# Designing a minibinder for the strand edge of a CinA domain

How can a small protein grip an exposed β-strand? Backbone hydrogen bonds offer an anchor, but almost any sequence can form them, so side chains must also suit the mixed aromatic, aliphatic and charged surface nearby. Here that surface belongs to a CinA C-terminal domain-containing protein from Lactobacillales.

The target sequence: MDQQVTASDVVKLLSERQLTISAAESLTAGMLMSELASVPGASKVLLGGFVTYATAFKTKLLGVPAELIASAGVVSEATAMAMAKECRRQTGTDLALGLTGVAGPAELDGQAVGTVWIGLASSTGQVARLYQFDASLTREQIRQAAVAAALQMVRELLFD

The 78-residue starting binder: MDEVDRAIRASPSLRGIPPESAEALRRVARKVVRAFRRASERYGEVESAAEHFHGGYVYFIRIAPDGSVTISREPAPQ

The two are predicted to dock like this:
């Protein structure tokens, strides 16, 4: 339990498997892609992605249906999965992540601070996970935890 | 008794869970079950999961494609 997945671990694993990855980031605003890009050799695996920070940009840039966001909420399993699937479709990568959540300090969309949904789309399946982080964490701590969780999800997919 | 309550009762790692923590866990788990149902309708067979951090623990909630729910916990990383 003490091992934390690093961006270097993920880049190495993707490179060994000759897989590519992209991300659509909301609350993390590019932090995940920045972490991946910091690793030597990242250009072989990280193709890019989208920062869809505003709700409207999820539709405008990614094509997430506005009615999906209206009915399921901007912080929801459905929205995170749609972000991942649209990101994968547009970038053509093997894997794509979609991150949406509430970094705080205020609640959003009826969801408590620390609520983060992460979707992971691949050719073998679709995975969505809720991370309900401790609401006492700071905004920066929640954003950092979301990045760590996304890295963990990729590692688990590739070893499962 | 719903599937979340059954999953909590069946889990050895949740023995001794304080009532306050059990209540918080139920709220999160039921949210995940509802989300699973909506996602299944939209995308077909979907695997849903959650990690809920509360009171020094991380709670793992897993929902299999057939809808069965399992819940466990471990001490949160320091």
């Amino acid at each position: 339990m003490d091992q934390q997945v690093t961006a270097s671990d993920v880049v190495k694993l993707l490179s060994e498997r000759q897989l590519t990855i992209s991300a659509a980031e909301s609350l993390t605003a590019g932090m995940l892609m920045s972490e991946l890009a910091s690793v030597p050799g990242a250009s072989k695996v990280l193709l890019g992605g989208f920062v869809t920070y505003a709700t409207a940009f999820k539709t405008k840039l990614l094509g997430v249906p506005a009615e999906l966001i209206a009915s399921a909420g901007v912080v929801s399993e459905a929205t995170a999965m749609a972000m991942a699937k649209e990101c994968r479709r547009q970038t053509g990568t093997d894997l794509a992540l979609g991150l949406t959540g509430v970094a705080g300090p205020a609640e959003l969309d009826g969801q408590a601070v620390g609520t983060v949904w992460i979707g992971l789309a691949s050719s073998t399946g679709q995975v969505a996970r809720l991370y309900q982080f401790d609401a006492s964490l700071t905004r920066e701590q929640i954003r950092q935890a979301a990045v760590a969780a996304a890295l963990q999800m990729v590692r688990e997919l590739l070893f499962d | 008794m719903d599937e979340v309550d059954r999953a909590i009762r069946a889990s050895p790692s949740l023995r001794g869970i304080p009532p306050e923590s059990a209540e918080a866990l139920r709220r999160v788990a039921r949210k995940v079950v509802r989300a699973f149902r909506r996602a299944s309708e939209r995308y077909g067979e979907v695997e849903s999961a959650a990690e809920h951090f509360h009171g020094g623990y991380v709670y793992f909630i897993r929902i299999a494609p057939d809808g069965s729910v399992t819940i466990s916990r471990e001490p949160a990383p320091q």

The binder's first strand pairs with target residues A128 to Q132, while its second helix lies across target L130, W117 and E77. All structures and binding effects here are computed, and however plausible, none has been measured.

Each variant puts one substitution into the binder and is compared with the best design so far.

## The paired strand and the helix beside it

What does E51A do in the binder's first strand? It is predicted to be deleterious. Binder E51 forms backbone hydrogen bonds with target L130 and Q132 and packs against Y131, though it sits near the like-charged target E156. Alanine removes that possible repulsion, yet the complex can no longer be modelled reliably. Lost packing and alanine's modest strand propensity may both contribute.

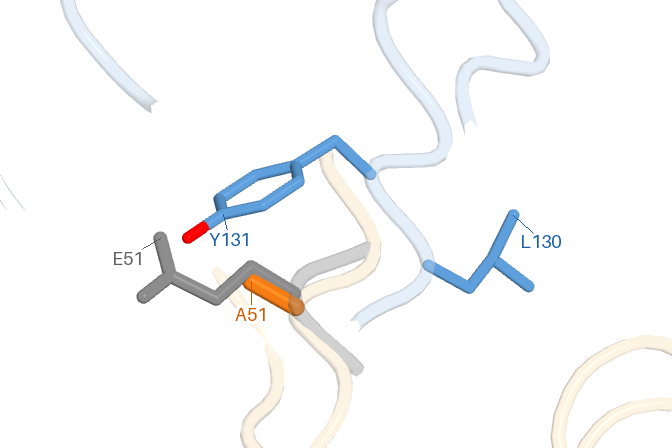
E51A is overlaid on the earlier pose near target L130 and Y131, with the old side chain gray, the new one orange and target residues blue. These views use one predicted model apiece and draw its polar contacts as dashes; the text counts only contacts that most of the models share.

How does F36Y fare in the second helix? It is predicted to be neutral, and the starting design stays. The binder shifts, but Y36 keeps the backbone hydrogen bond that F36 makes to target E77. That bond needs no particular side chain, and the added hydroxyl brings no evident advantage.

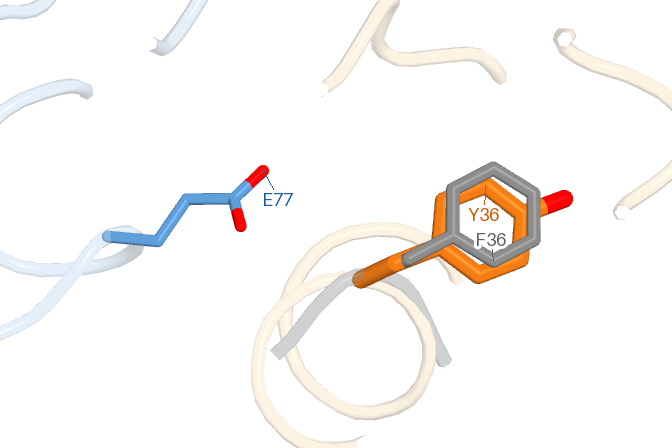
F36Y is shown with target E77.

What happens with E51Q? Predicted affinity falls. Glutamine has nearly the shape of glutamate and could in principle keep the packing on target Y131, but the binder's placement becomes uncertain. Since both uncharged replacements do worse, the carboxylate may matter despite nearby target E156, for reasons the contacts do not reveal.

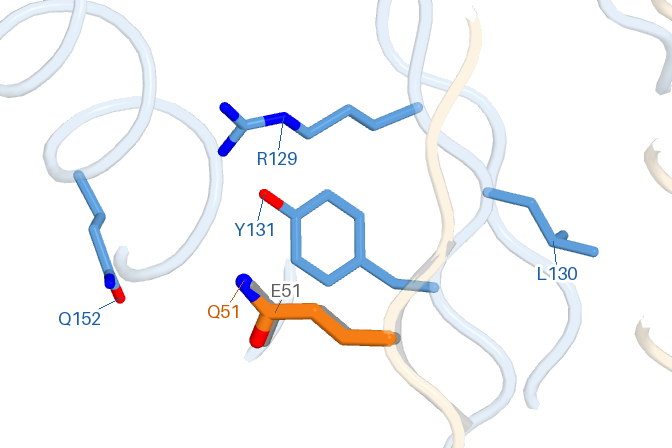
E51Q is shown with target R129, L130, Y131 and Q152.

And F36L, which trades a ring for a branched chain? This substitution is predicted to be deleterious. Binder F36 meets target E77 through a backbone hydrogen bond, which leucine could also make, yet no dependable binding arrangement emerges. With tyrosine tolerated, an aromatic ring may help support the helix in its position.

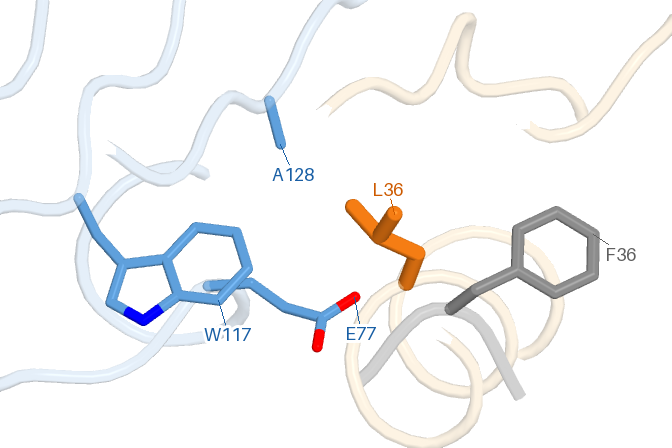
F36L is shown with target E77, W117 and A128.

What does a hydroxyl do in A50S? It lowers predicted affinity. Binder A50, in the paired strand, rests its methyl group against target L130, whereas the serine variant has no well-defined docking position. A polar group pressed against leucine would probably give up water without gaining a hydrogen-bond partner.

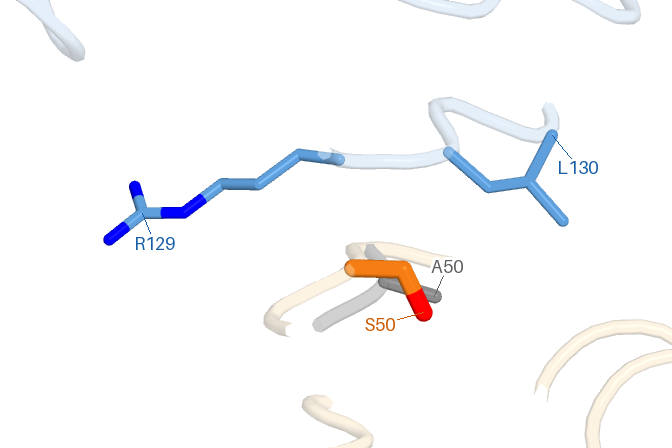
A50S is overlaid on the earlier pose beside target R129 and L130.

How does the helix respond to Y43R? The change is predicted to be deleterious. Binder Y43 lies against target M81 and K85, and with arginine the modelled complex is doubtful. A ring suits methionine and the hydrocarbon stem of lysine, while arginine may pack less well and be repelled by the lysine's charge.

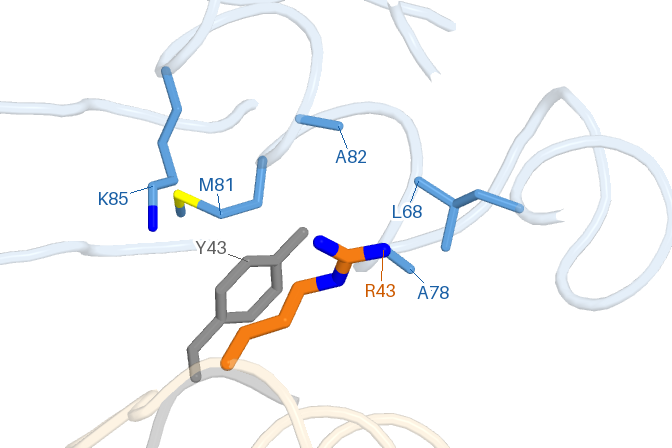
Y43R is overlaid on the earlier pose near target L68, A78, M81, A82 and K85.

## The surface around target W117 and E77

What comes of S48Q, in the first strand? It is predicted to be beneficial. Binder S48 hydrogen-bonds to target E77, and Q48 exchanges that bond for packing against target W117. The longer, neutral side chain can reach the indole ring, which plausibly outweighs the lost polar contact. S48Q is carried forward as the best design so far.

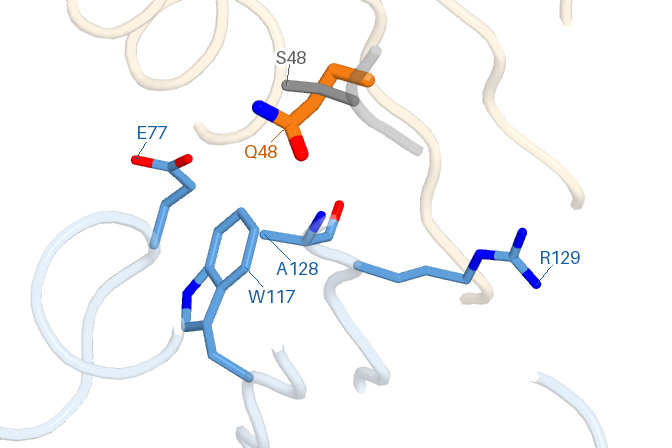
S48Q is shown with target E77, W117, A128 and R129.

What about A39R, in the helix? Predicted affinity falls steeply. In the best design so far, binder A39 only grazes target E77. Arginine might seem a natural partner for that acid, but the variant cannot be placed with any assurance. There may be too little room for a long side chain.

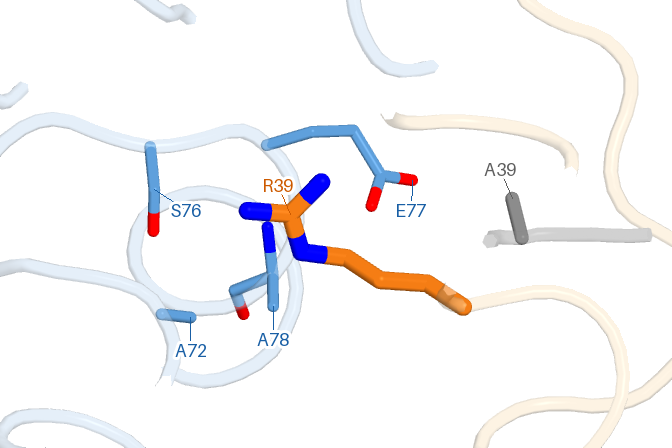
A39R is shown with target A72, S76, E77 and A78.

## The region near target Q132

What is the effect of F53M, farther along the strand? It is predicted to be strongly deleterious. Binder F53 pairs its backbone with target Q132 and packs against F133, while methionine leaves the binding mode unresolved. Both residues are hydrophobic, so the difference may lie in the flat, rigid surface that a ring offers its aromatic neighbour.

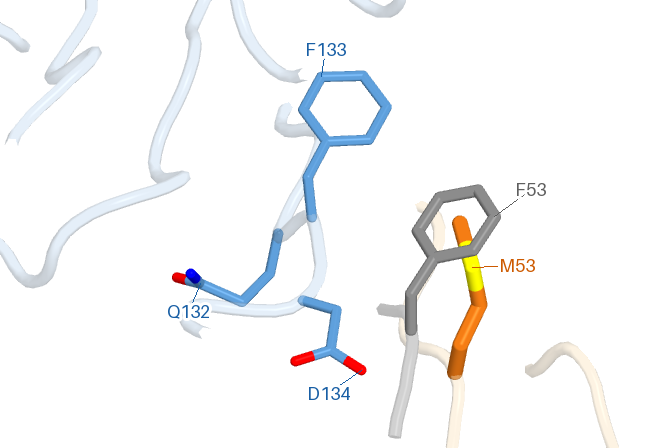
F53M is shown with target Q132, F133 and D134.

How does the charge reversal K31E play out in the helix? Predicted affinity drops sharply. Binder K31 hydrogen-bonds to Q111 in a target loop, and the glutamate variant yields no trustworthy complex. Glutamate is shorter and cannot donate a hydrogen bond as lysine does, so it probably cannot preserve this link.

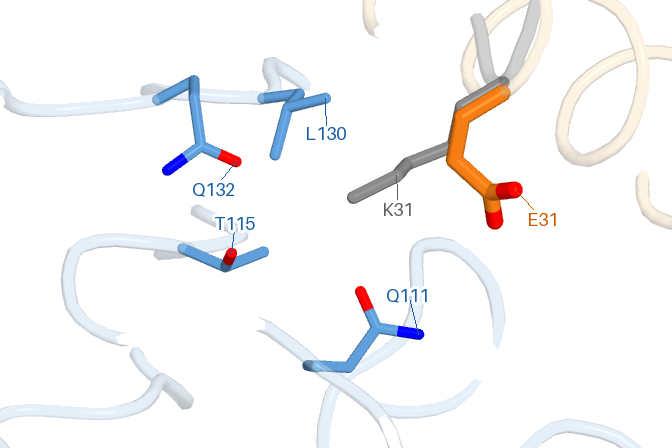
K31E is shown with target Q111, T115, L130 and Q132.

## The central patch and the helix face

What follows from Q48K? A large fall in predicted affinity. Binder Q48 packs on target W117, and although lysine can interact favorably with aromatic rings, no convincing arrangement is found. Its extra reach and charge may fit this spot less well than a neutral amide, with target R129 close by.

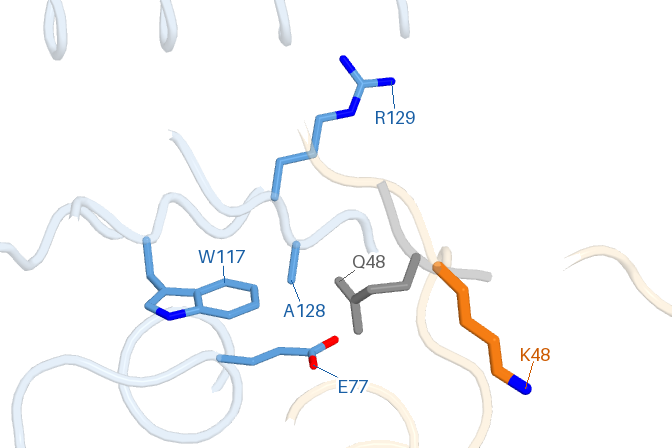
Q48K is shown with target E77, W117, A128 and R129.

How does A35K affect the design? It is predicted to be highly deleterious. Binder A35 sits against target W117, and the lysine variant's position on the target is uncertain. A methyl group lets the helix approach the indole closely, whereas a long, charged chain would probably push the surfaces apart.

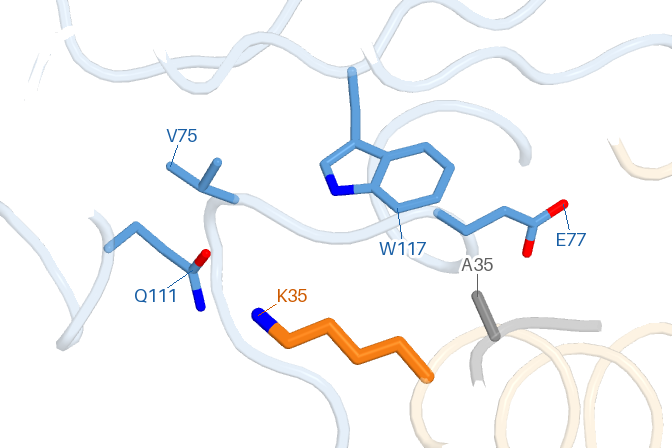
A35K is shown with target V75, E77, Q111 and W117.

What does R42L do, two helical turns farther on? Predicted affinity falls markedly. Binder R42 makes only a glancing contact with target A78, yet leucine leaves no reliable model of the complex. That contact hardly explains the loss, though arginine's charge may be useful near acidic target E77.

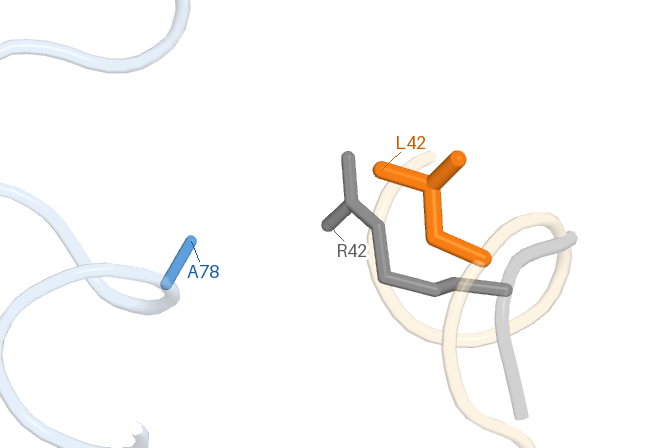
R42L is overlaid on the earlier pose beside target A78.

Where does A39T lead? It is predicted to be strongly deleterious. Binder A39 has just a faint contact with target E77, but even this modest enlargement leaves the docking in doubt. Threonine branches next to the backbone, which tends to disfavor helices and could also crowd the interface.

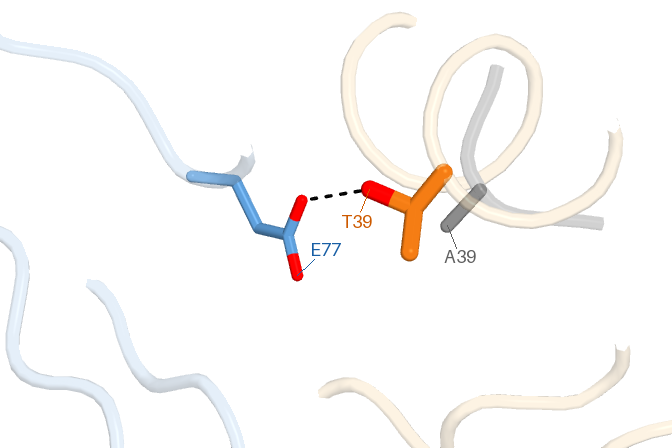
A39T is shown with target E77.

And A39L at the same position? Predicted affinity falls, though by less than with arginine or threonine. Where alanine scarcely meets target E77, leucine packs on both E77 and M81. The binder shifts: its V32 gains contact with target L130, its A35 touches E77, and its R38 forms a salt bridge with E77. More contacts need not mean a better fit, and all three replacements suggest that this position prefers a small residue.

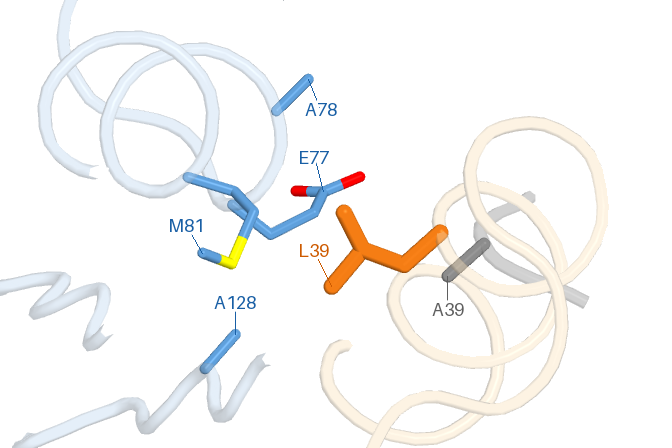
A39L is shown with target E77, A78, M81 and A128.

## The Q111 loop and the strand edge

What does the conservative substitution K31R do? It is predicted to be severely deleterious. Arginine keeps the charge of binder K31, but with it neither the hydrogen bond to target Q111 nor the overall placement can be established. Taken with K31E, this suggests that lysine's reach and compact tip matter, and that positive charge alone is insufficient.

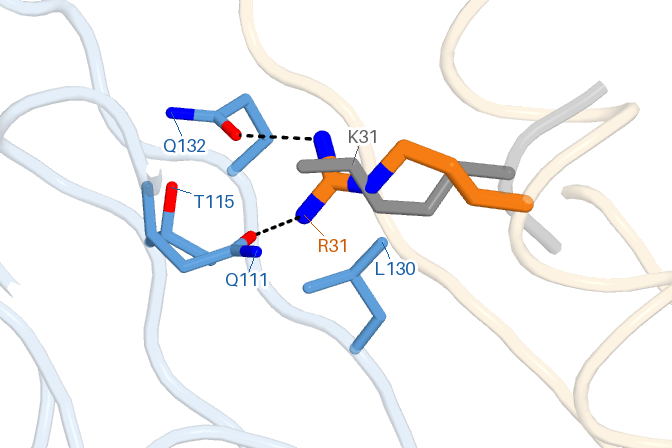
K31R is shown with target Q111, T115, L130 and Q132.

How does H52Y turn out in the paired strand? Predicted affinity declines steeply. Binder H52 packs against target Q132, while the tyrosine variant gives no credible binding geometry. The smaller, more polar imidazole may sit better beside glutamine, although a single replacement cannot separate size from chemistry.

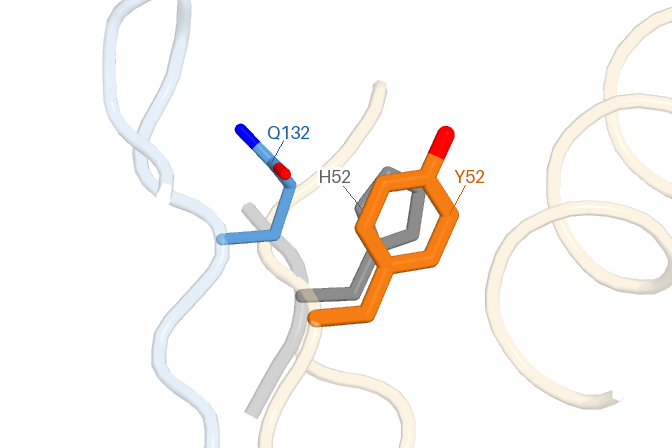
H52Y is shown with target Q132.

What happens when Q48Y introduces a ring? The substitution is predicted to be strongly deleterious. Binder Q48 already lies against target W117, and tyrosine produces an ill-defined complex with no dependable stacking. The ring may be too bulky. Of the four residues seen here, the medium-length, neutral glutamine appears to fit best.

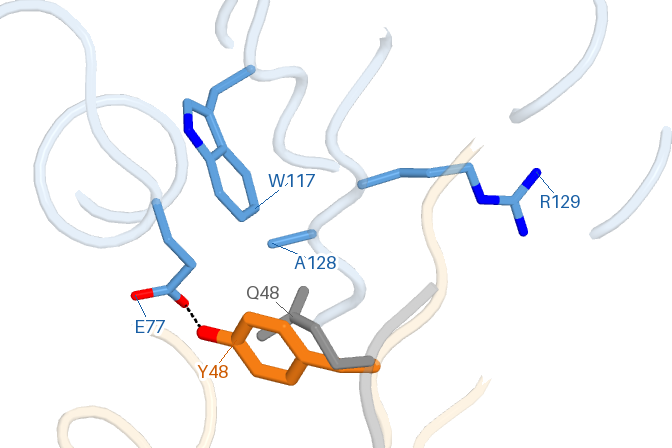
Q48Y is shown with target E77, W117, A128 and R129.

What does the added hydroxyl of F53Y bring? Predicted affinity rises substantially. Like phenylalanine, binder Y53 pairs its backbone with target Q132 and packs on F133. The binder shifts, and its Q48 gains a hydrogen bond to the backbone of target A128. The hydroxyl has no evident partner, so the benefit may come from this reseating, with the ring that methionine lacks still in place. F53Y is kept.

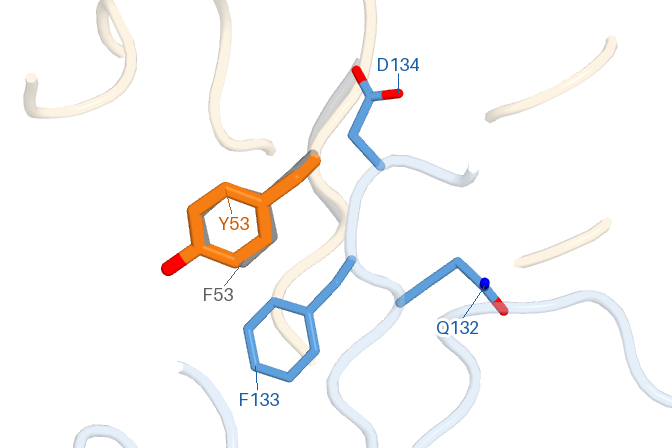
F53Y is shown with target Q132, F133 and D134.

## What the target wants from a binder

The best design overall is S48Q+F53Y, with a confidently modelled interface and much higher predicted affinity than the starting binder.

Its sequence: MDEVDRAIRASPSLRGIPPESAEALRRVARKVVRAFRRASERYGEVEQAAEHYHGGYVYFIRIAPDGSVTISREPAPQ

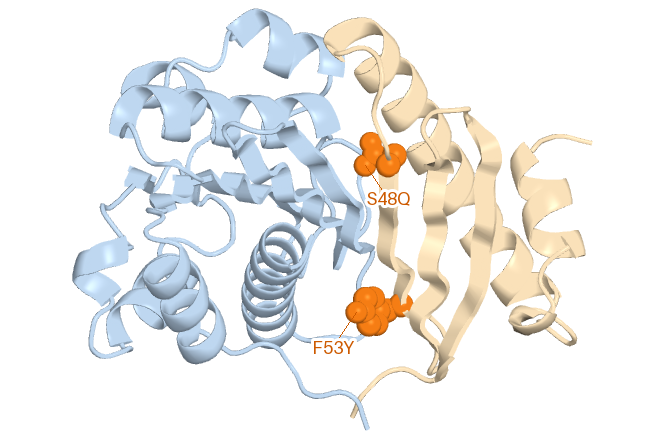
The final complex is shown with the target pale blue, the binder pale orange and the side chains that differ from the start as orange spheres.

The predictions favor a binder strand whose positions 49, 51 and 53 pair with the backbone of target L130 and Q132. Along it, they prefer a neutral glutamine at 48 against target W117 and A128, alanine at 50 against L130, glutamate at 51 against Y131, histidine at 52 against Q132, and an aromatic ring at 53, best as tyrosine, against F133.

On the binder's helix, they favor lysine at 31 for target Q111, small residues at 35 and 39, and an aromatic residue at 36. Arginine is preferred to leucine at 42, where it forms a salt bridge with target E77 in the final model. Tyrosine is preferred to arginine at 43, where it ends up against target Q126.

They argue against enlarging the helix alanines, putting a hydroxyl against target L130, removing the charge at binder position 51, or placing lysine or tyrosine at 48. Even similar residues need individual scrutiny, since K31R and F53Y move predicted affinity far in opposite directions.